The surface this nanobody covers on its target, an Ecp2 effector domain-containing protein from leotiomyceta, is mostly loop, with exposed hydrophobic side chains set among acidic ones. All structures and binding outcomes here come from computation, not experiment.

Target sequence: MLSNLIKLVSMALIGRAMAAPSPINPVMRVCYETETPNQLCYTAPDNIPQDVLVEDVQFIASYLRSYGAQIRTGRLFNMAAADAPDCGEWLVYAHGTAQAIAKHIDNTVNSSVLFADIATTIDGGVGANETQIAASLLGCGTDGGSLGVLVNTANPTYSGSTYPAGYVTSGILIKIVASGA

Starting nanobody: EVQLVESGGGLVQPGGSLRLSCAASGRTSSIKVMAWFRQAPGQEREFVAGIRWLSGRALYADSVRGRFTNSRDNSKNTLYLQMNSLRAEDTAVYYCAAIESIEGGRGLKAGNFDYWGQGTLVTVSS

Predicted structure:
């Protein structure tokens, strides 16, 4: 039943990580504006509202949390600097009107975070209170937005043997934007 | 690659009207936002009006709201800017611009746009 969905997510994550940046055909975009991990909601008139359905955003978070939990120590999402040069954006998951995008915003580090923490960045976490929801990407409502991954530094995976050597938890920005054609 | 070509600029009296066109060609299926910017001598390019391509939502700078109207013709991949009640301060070179990247939610700043037209001059003078 979930095998097709698992294959799709696995292919998307693996394919984008393996296919995006290439030494023989580098894609380098000059970022005219530096992005920060601070919450930015795409509210008019200063930004471009994405018109996403909140339930689609909630679905993405729930899916990514379940996907992350399929590995006992927690599945990691990796963005090495060499694979994601400035302005490089990777599709993480799309559902309905919305998609989650990861952007590597620090070229000096290789970054790795739990999918569970990406999910928390989107929905505030399991059982989130009003403050936690407001600080998450759900706090941007139908406009969509961007936010640096909300890392649970207490999770033992970040100090355990499965965490890649030389990687850090900073440098990944999550965006909720309209799914597109 | 996307190519943008503006037309319709010219000389007009204050209070008059003018309609700009921007024809898009090439890989236009990737466009997320199309917009008009303008630049007066010695000034930075400033956002004028834009349209979210998928939803059709129009966005306007405060200085033109109520006077300028964006519209599009999907069959011709053409963006239009109807400029009414023109004022001397609307004098500028008007540029068509497009965002192709997933970053399309970020601010309406010139630096966030991937493709640019050559510009068309609008002069409002009595």
């Amino acid at each position: 039943m979930l095998s097709n969905l698992i294959k799709l997510v696995s292919m998307a994550l693996i394919g984008r990580a393996m296919a995006a940046p290439s030494p023989i055909n580098p894609v380098m975009r000059v970022c005219y504006e530096t992005e920060t991990p601070n919450q930015l909601c795409y509210t008019a008139p200063d930004n471009i509202p994405q018109d996403v359905l909140v339930e689609d955003v909630q679905f993405i978070a729930s899916y990514l949390r379940s996907y992350g939990a399929q590995i006992r120590t927690g599945r990691l999402f990796n963005m090495a600097a060499a694979d994601a040069p400035d302005c490089g954006e990777w599709l993480v998951y799309a559902h309905g009107t919305a998609q989650a995008i990861a952007k590597h915003i620090d070229n000096t580090v290789n970054s790795s975070v739990l999918f569970a923490d990406i999910a928390t960045t989107i929905d505030g976490g399991v059982g989130a209170n009003e403050t936690q929801i407001a600080a998450s990407l759900l706090g941007c409502g139908t406009d969509g937005g961007s936010l640096g991954v909300l890392v649970n530094t207490a999770n033992p995976t970040y100090s355990g043997s499965t965490y890649p050597a030389g990687y850090v938890t900073s440098g990944i920005l999550i965006k909720i934007v309209a799914s597109g054609a | 690659e996307v190519q943008l070509v503006e037309s319709g600029g010219g000389l007009v009296q204050p209070g008059g009207s003018l309609r700009l066109s921007c024809a898009a060609s090439g890989r236009t299926s990737s466009i997320k936002v199309m917009a008009w910017f303008r630049q007066a001598p010695g000034q930075e390019r400033e956002f004028v009006a834009g349209i979210r391509w998928l939803s059709g939502r129009a966005l306007y700078a405060d200085s033109v709201r109520g006077r300028f109207t964006n519209s599009r013709d999907n069959s011709k991949n053409t963006l239009y800017l109807q400029m009414n009640s023109l004022r001397a301060e609307d004098t500028a070179v008007y540029y068509c611009a497009a965002i192709e990247s997933i970053e399309g939610g970020r601010g309406l700043k010139a630096g966030n746009f991937d493709y640019w037209g050559q510009g068309t001059l609008v002069t409002v003078s009595s």

Numbering runs sequentially along each chain, without an antibody scheme. In the nanobody's CDR2, Arg57 and Leu59 rest on target Pro49, and Arg57 forms a salt bridge with target Asp51. In CDR3, Leu108 lies against target Ile48, Lys109 pairs with target Glu33, and Glu103 sits near the like charge of target Glu89. Each round makes substitutions in the baseline, the best nanobody so far.

## Round 1: S101Y/L108K

In CDR3, Ser101 has no steady partner, while Leu108 rests on target Ile48. Predicted affinity falls sharply, and no reliable binding pose emerges. A charged lysine may suit that hydrophobic contact poorly, though the bulky tyrosine could also be responsible.

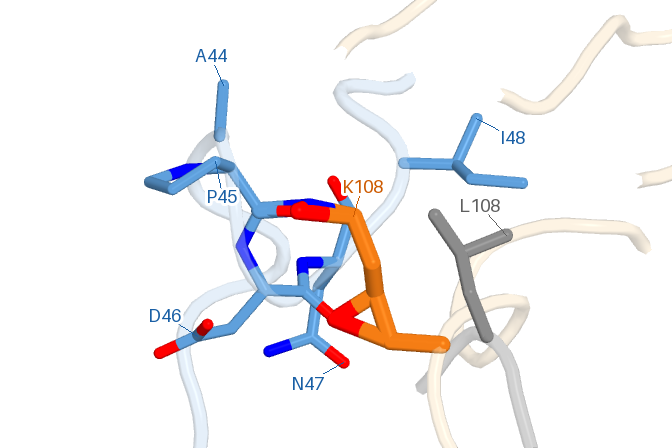
L108K beside target residues Ala44 to Ile48, with the old side chain gray, the new one orange and the target blue. Throughout, dashed lines are the polar contacts of just the one model drawn; the text follows the consensus of the predictions, so the two can differ.

## Round 2: R57S/S101I/G104R

Arg57 contacts target Pro49 and Asp51, Ser101 has no steady contact, and Gly104 grazes target Gln50. The combination is predicted to impair binding, and its pose is uncertain. Serine cannot form Arg57's salt bridge, which is one plausible cost.

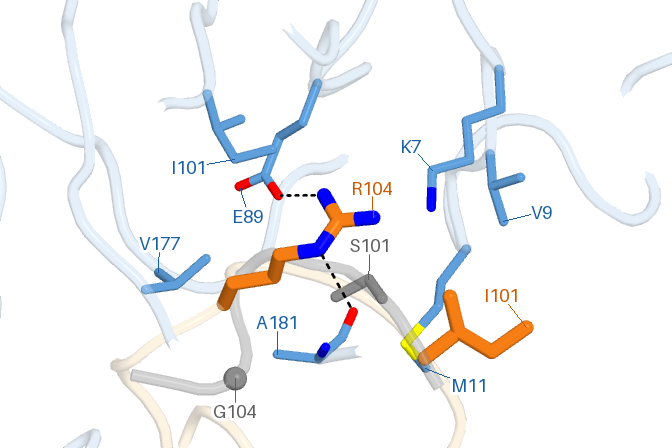
G104R and S101I, with target residues including Glu89 and Val177.

## Round 3: S55T/G107R

Ser55 in CDR2 only brushes target Asp51, as Gly107 in CDR3 does target Asp46 and Asn47. Predicted affinity rises, making this the baseline.

Thr55 hydrogen-bonds to Asp51 and packs against it, Arg107 forms a salt bridge with target Glu33, and Leu108 gains contact with Asn47. A hydroxyl and a positive charge both complement acidic side chains, so either substitution could contribute.

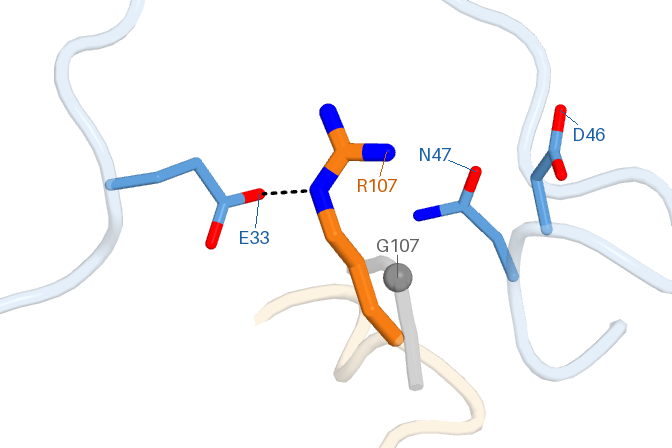
G107R with target Glu33, Asp46 and Asn47.

## Round 4: I99D/G104A/G105S

Ile99 lightly touches target Ile48, while the CDR3 glycines skim a patch that includes target Tyr42 and Val177. Predicted affinity is much lower, with no dependable pose. The loop may need glycine's small size and flexibility, or Asp99 may be unwelcome near a hydrophobic side chain.

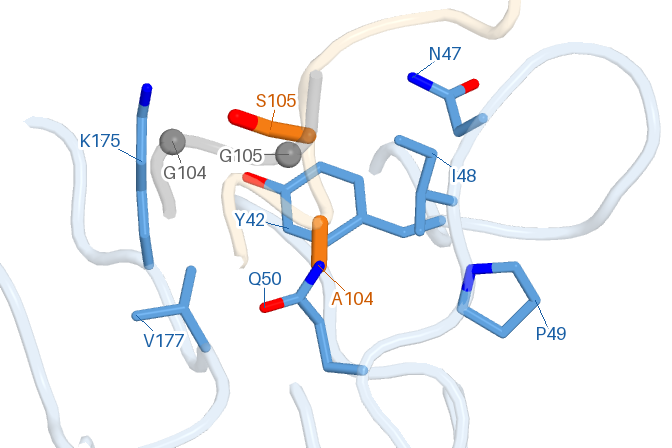
G104A and G105S laid onto the baseline pose, near target Tyr42, Asn47 and Val177.

## Round 5: G105L/L108Y

Gly105 lies near target Tyr42 and Asn47. Leu108 now nestles against target Pro45, Asn47 and Ile48, and its backbone hydrogen-bonds to that of Asp46. This pair is predicted to impair binding severely. The variant cannot be placed with confidence, but both side chains grow, so crowding is possible.

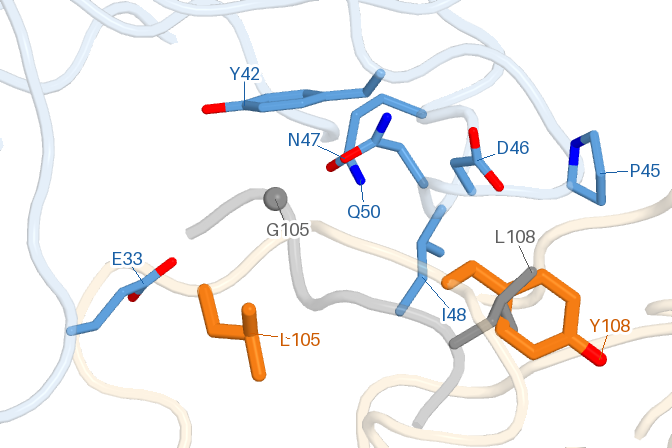
L108Y and G105L, with target Tyr42 and Pro45 to Ile48.

## Round 6: L59T/L108I

Leu59 covers target Ala44 and Pro49, and Leu108 sits against the stretch from Pro45 to Ile48. Predicted affinity falls, again without a trustworthy pose. Threonine offers less hydrophobic surface, and isoleucine branches closer to the backbone; either might loosen the fit.

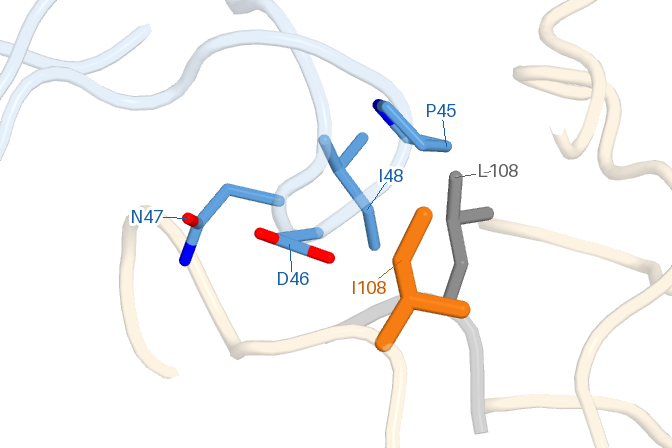
L108I beside target Pro45 to Ile48.

## Round 7: R52M/G104M/L108V

Arg52 in CDR2 hydrogen-bonds to the backbone of target Pro49 and Gln50 and pairs with Asp51. Gly104 skims the Val177 patch, and Leu108 contacts Pro45 to Ile48. Predicted affinity is lower.

Met52 reaches target Ile48 but cannot make arginine's polar bonds, and Met104 only grazes target Arg29 and Tyr32. Val108 keeps the backbone bond to Asp46 yet no longer packs against Pro45 or Ile48, suggesting it is too short.

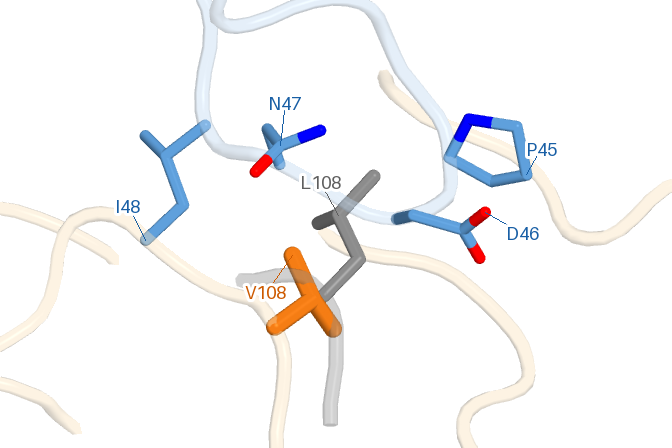
L108V with target Pro45, Asp46, Asn47 and Ile48.

## Round 8: T55A/R106Y

Thr55 hydrogen-bonds to target Asp51, and Arg106 in CDR3 bonds backbone to backbone with target Ile48. Predicted affinity drops steeply, and no convincing pose is found. Alanine's missing hydroxyl or tyrosine's rigid ring could be to blame.

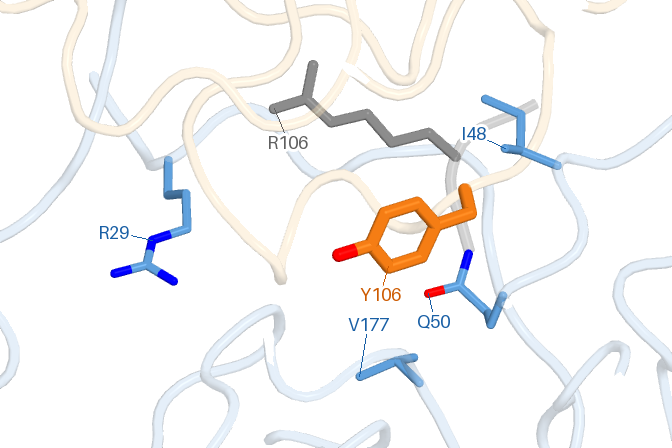
R106Y near target Arg29, Ile48, Gln50 and Val177.

## Round 9: R52S/I102L/R107H

Arg52 engages target Pro49 to Asp51, Ile102 in CDR3 rests on target Ile48, and Arg107 pairs with target Glu33. These substitutions are predicted to impair binding.

The pose shifts, and all three new residues make only glancing contact. Leu59 leaves target Pro49, Arg57 loses a salt bridge with target Asp143, and Arg106 loses its backbone bond. A new salt bridge from nanobody Asp114 to target Arg29 apparently does not compensate.

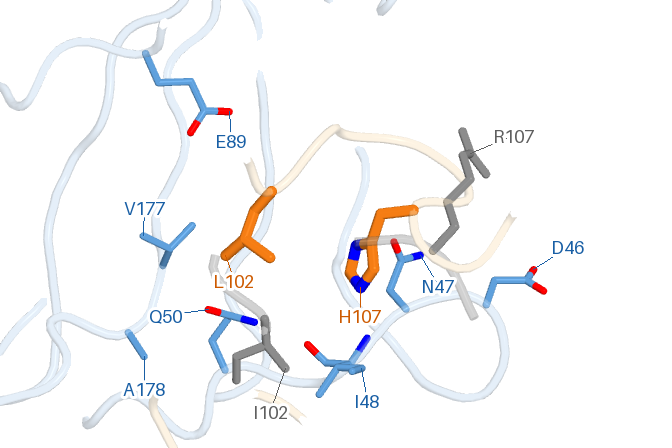
R107H and I102L, with target residues including Asp46, Ile48 and Glu89.

## Round 10: E103R/R106M/G111E

In CDR3, Glu103 hydrogen-bonds to target Gln99, Arg106 holds the backbone of target Ile48, and Gly111 has no steady partner. Predicted affinity is much higher, and the variant becomes the baseline.

Met106 keeps the backbone bond and adds hydrophobic packing on Ile48. Arg103 only brushes target Glu89, but reversing this charge may relieve repulsion from the acidic surface. Glu111 finds no steady contact, and Arg107 gives up its salt bridge with Glu33. The gain cannot be assigned to any one substitution.

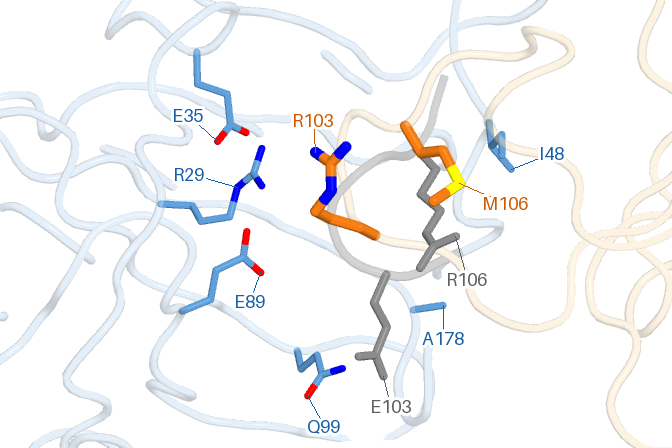
R106M and E103R, with target residues including Ile48, Glu89 and Gln99.

## Round 11: T55S/I102L/R107G

Thr55 bonds to and packs against target Asp51, Ile102 touches target Ile48, and Arg107 now only skims Asp46 and Asn47. Predicted affinity falls.

Ser55 retains the hydrogen bond without the packing, Leu102 still meets Ile48, and Gly107 remains peripheral. Meanwhile, Met106 loses its packing on Ile48, and Leu108 its hold on Asp46 and Asn47. Even modest substitutions may therefore unsettle their neighbors.

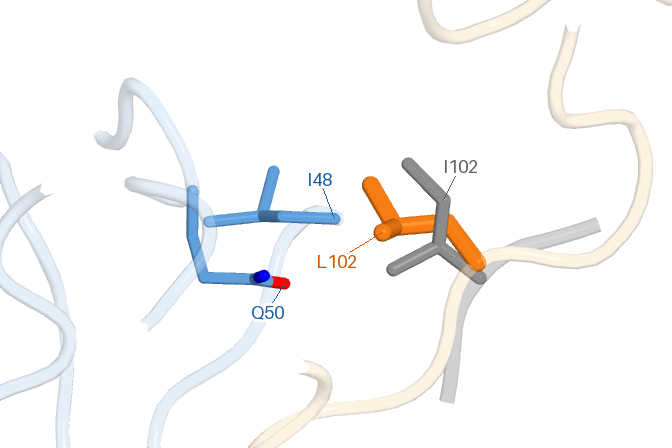
I102L beside target Ile48 and Gln50.

## Round 12: R52I/L54R/I99L

Arg52 hydrogen-bonds to the backbone of target Pro49 and Gln50, its CDR2 neighbor Leu54 has no steady contact, and Ile99 grazes target Ile48. The set is predicted to improve binding and is carried forward.

Ile52 packs on Pro49, while Arg54 bonds to the backbone of Gln50 and Asp51. Leu99 stays marginal, and Leu59 loses target Ala44. Arg54 seems to take over the hydrogen bonding, a replacement missing when Arg52 was removed in rounds 7 and 9.

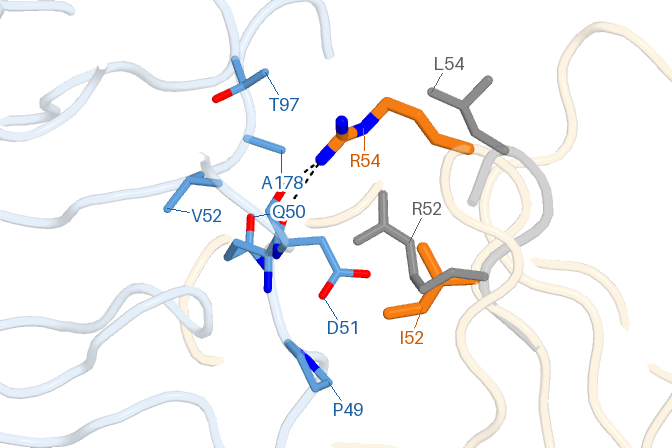
R52I and L54R near target Pro49, Gln50 and Asp51, with the old nanobody laid onto the new pose.

## Round 13: L59Y/G105D/L108F

Leu59 rests on target Pro49, Gly105's backbone bonds to target Asn47, and Leu108 fits against Pro45 to Ile48. Predicted affinity is far lower.

Tyr59 gains a hydrogen bond to target Asp51, and Phe108 extends to Pro49 but lacks the backbone bond to Asp46. Asp105 packs on target Tyr42 while bringing negative charge near target Glu35. Ile52 and Arg57 both lose Pro49, and Arg54 loses Gln50. Repulsion and displaced neighbors probably outweigh the added contacts.

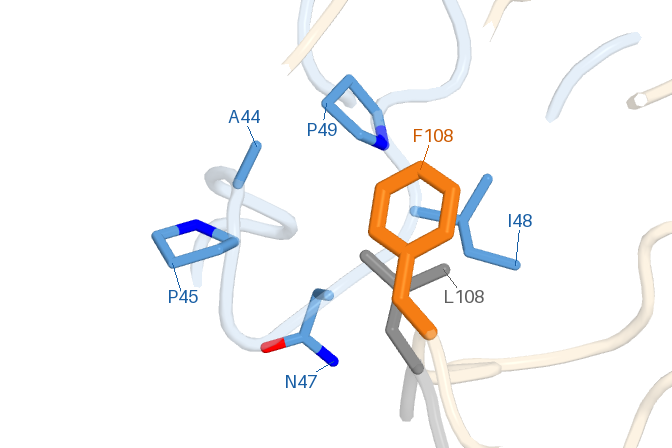
L108F with target Ala44, Pro45, Asn47, Ile48 and Pro49.

## Round 14: I52R/M106Q/R107G

Ile52 packs on target Pro49, Met106 on target Ile48, and Arg107 lightly touches Asp46 and Asn47. The combination is predicted to impair binding.

Arg52 recovers its backbone bonds and Asp51 salt bridge, but Arg54 loses Gln50, so the arginines may compete. Gln106 keeps methionine's contacts, and Gly107 stays peripheral. Gly105 loses its bond to Asn47, and Leu108's backbone bond moves from Asp46 to Pro45. As in round 11, glycine at 107 accompanies a disturbed CDR3, though it is never tested alone.

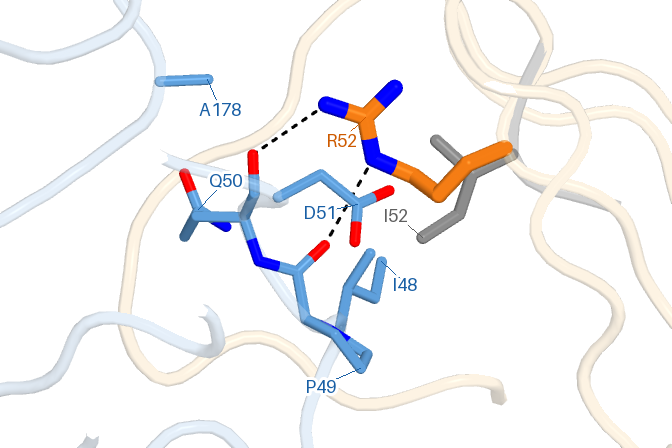
I52R beside target Ile48 to Asp51.

## Round 15: T55D/R103Y/L108Y

Thr55 bonds to target Asp51, Arg103 brushes target Tyr32 and Glu89, and Leu108 lies along Pro45 to Ile48. Predicted affinity falls sharply, leaving no credible pose. Asp55 would face a like charge, and Tyr108 may be too bulky.

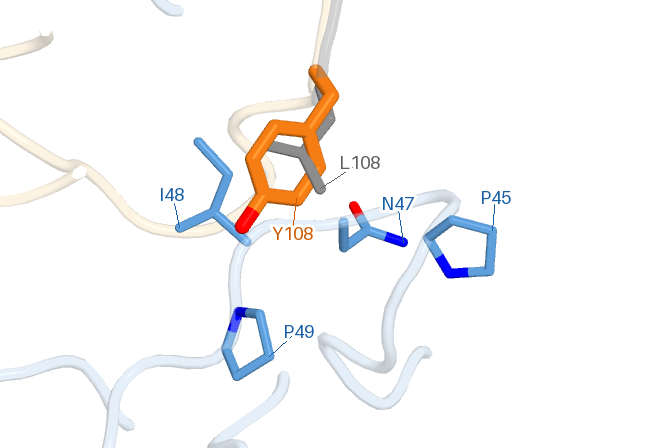
L108Y near target Pro45, Asn47, Ile48 and Pro49.

## What the target wants

The best design comes from round 12 and carries R52I/L54R/S55T/I99L/E103R/R106M/G107R/G111E. Its interface is modelled with confidence, and its predicted affinity is far higher than the starting nanobody's.

Final nanobody: EVQLVESGGGLVQPGGSLRLSCAASGRTSSIKVMAWFRQAPGQEREFVAGIIWRTGRALYADSVRGRFTNSRDNSKNTLYLQMNSLRAEDTAVYYCAALESIRGGMRLKAENFDYWGQGTLVTVSS

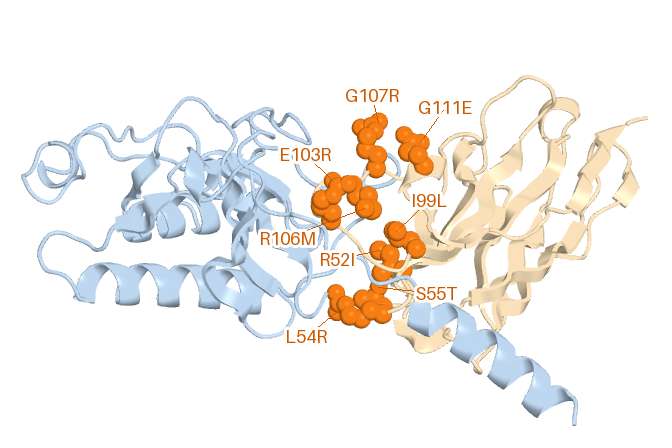
The final complex, with the target pale blue, the nanobody pale orange and the substituted side chains as orange spheres.

The predictions favor a nanobody that grips the target loop from Pro45 to Asp51. In CDR2, hydrophobic Ile52 and Leu59 cover target Pro49, while Arg54 donates hydrogen bonds to the target backbone. Thr55 offers a hydroxyl to target Asp51, and Arg57 a positive charge to Asp51 and Asp143.

In CDR3, they favor aliphatic or methionine side chains around target Ile48, supplied by Ile102, Met106 and Leu108. Gly104 and Gly105 bond through their backbones to target Lys175 and Asn47, and arginines at 103 and 107 plausibly suit the acidic surroundings despite little direct contact.

The predictions disfavor negative charge near the target's acids and replacing Leu108 or either of these glycines. Every such replacement lowers predicted affinity, although always in company with other substitutions, so these preferences remain inferences.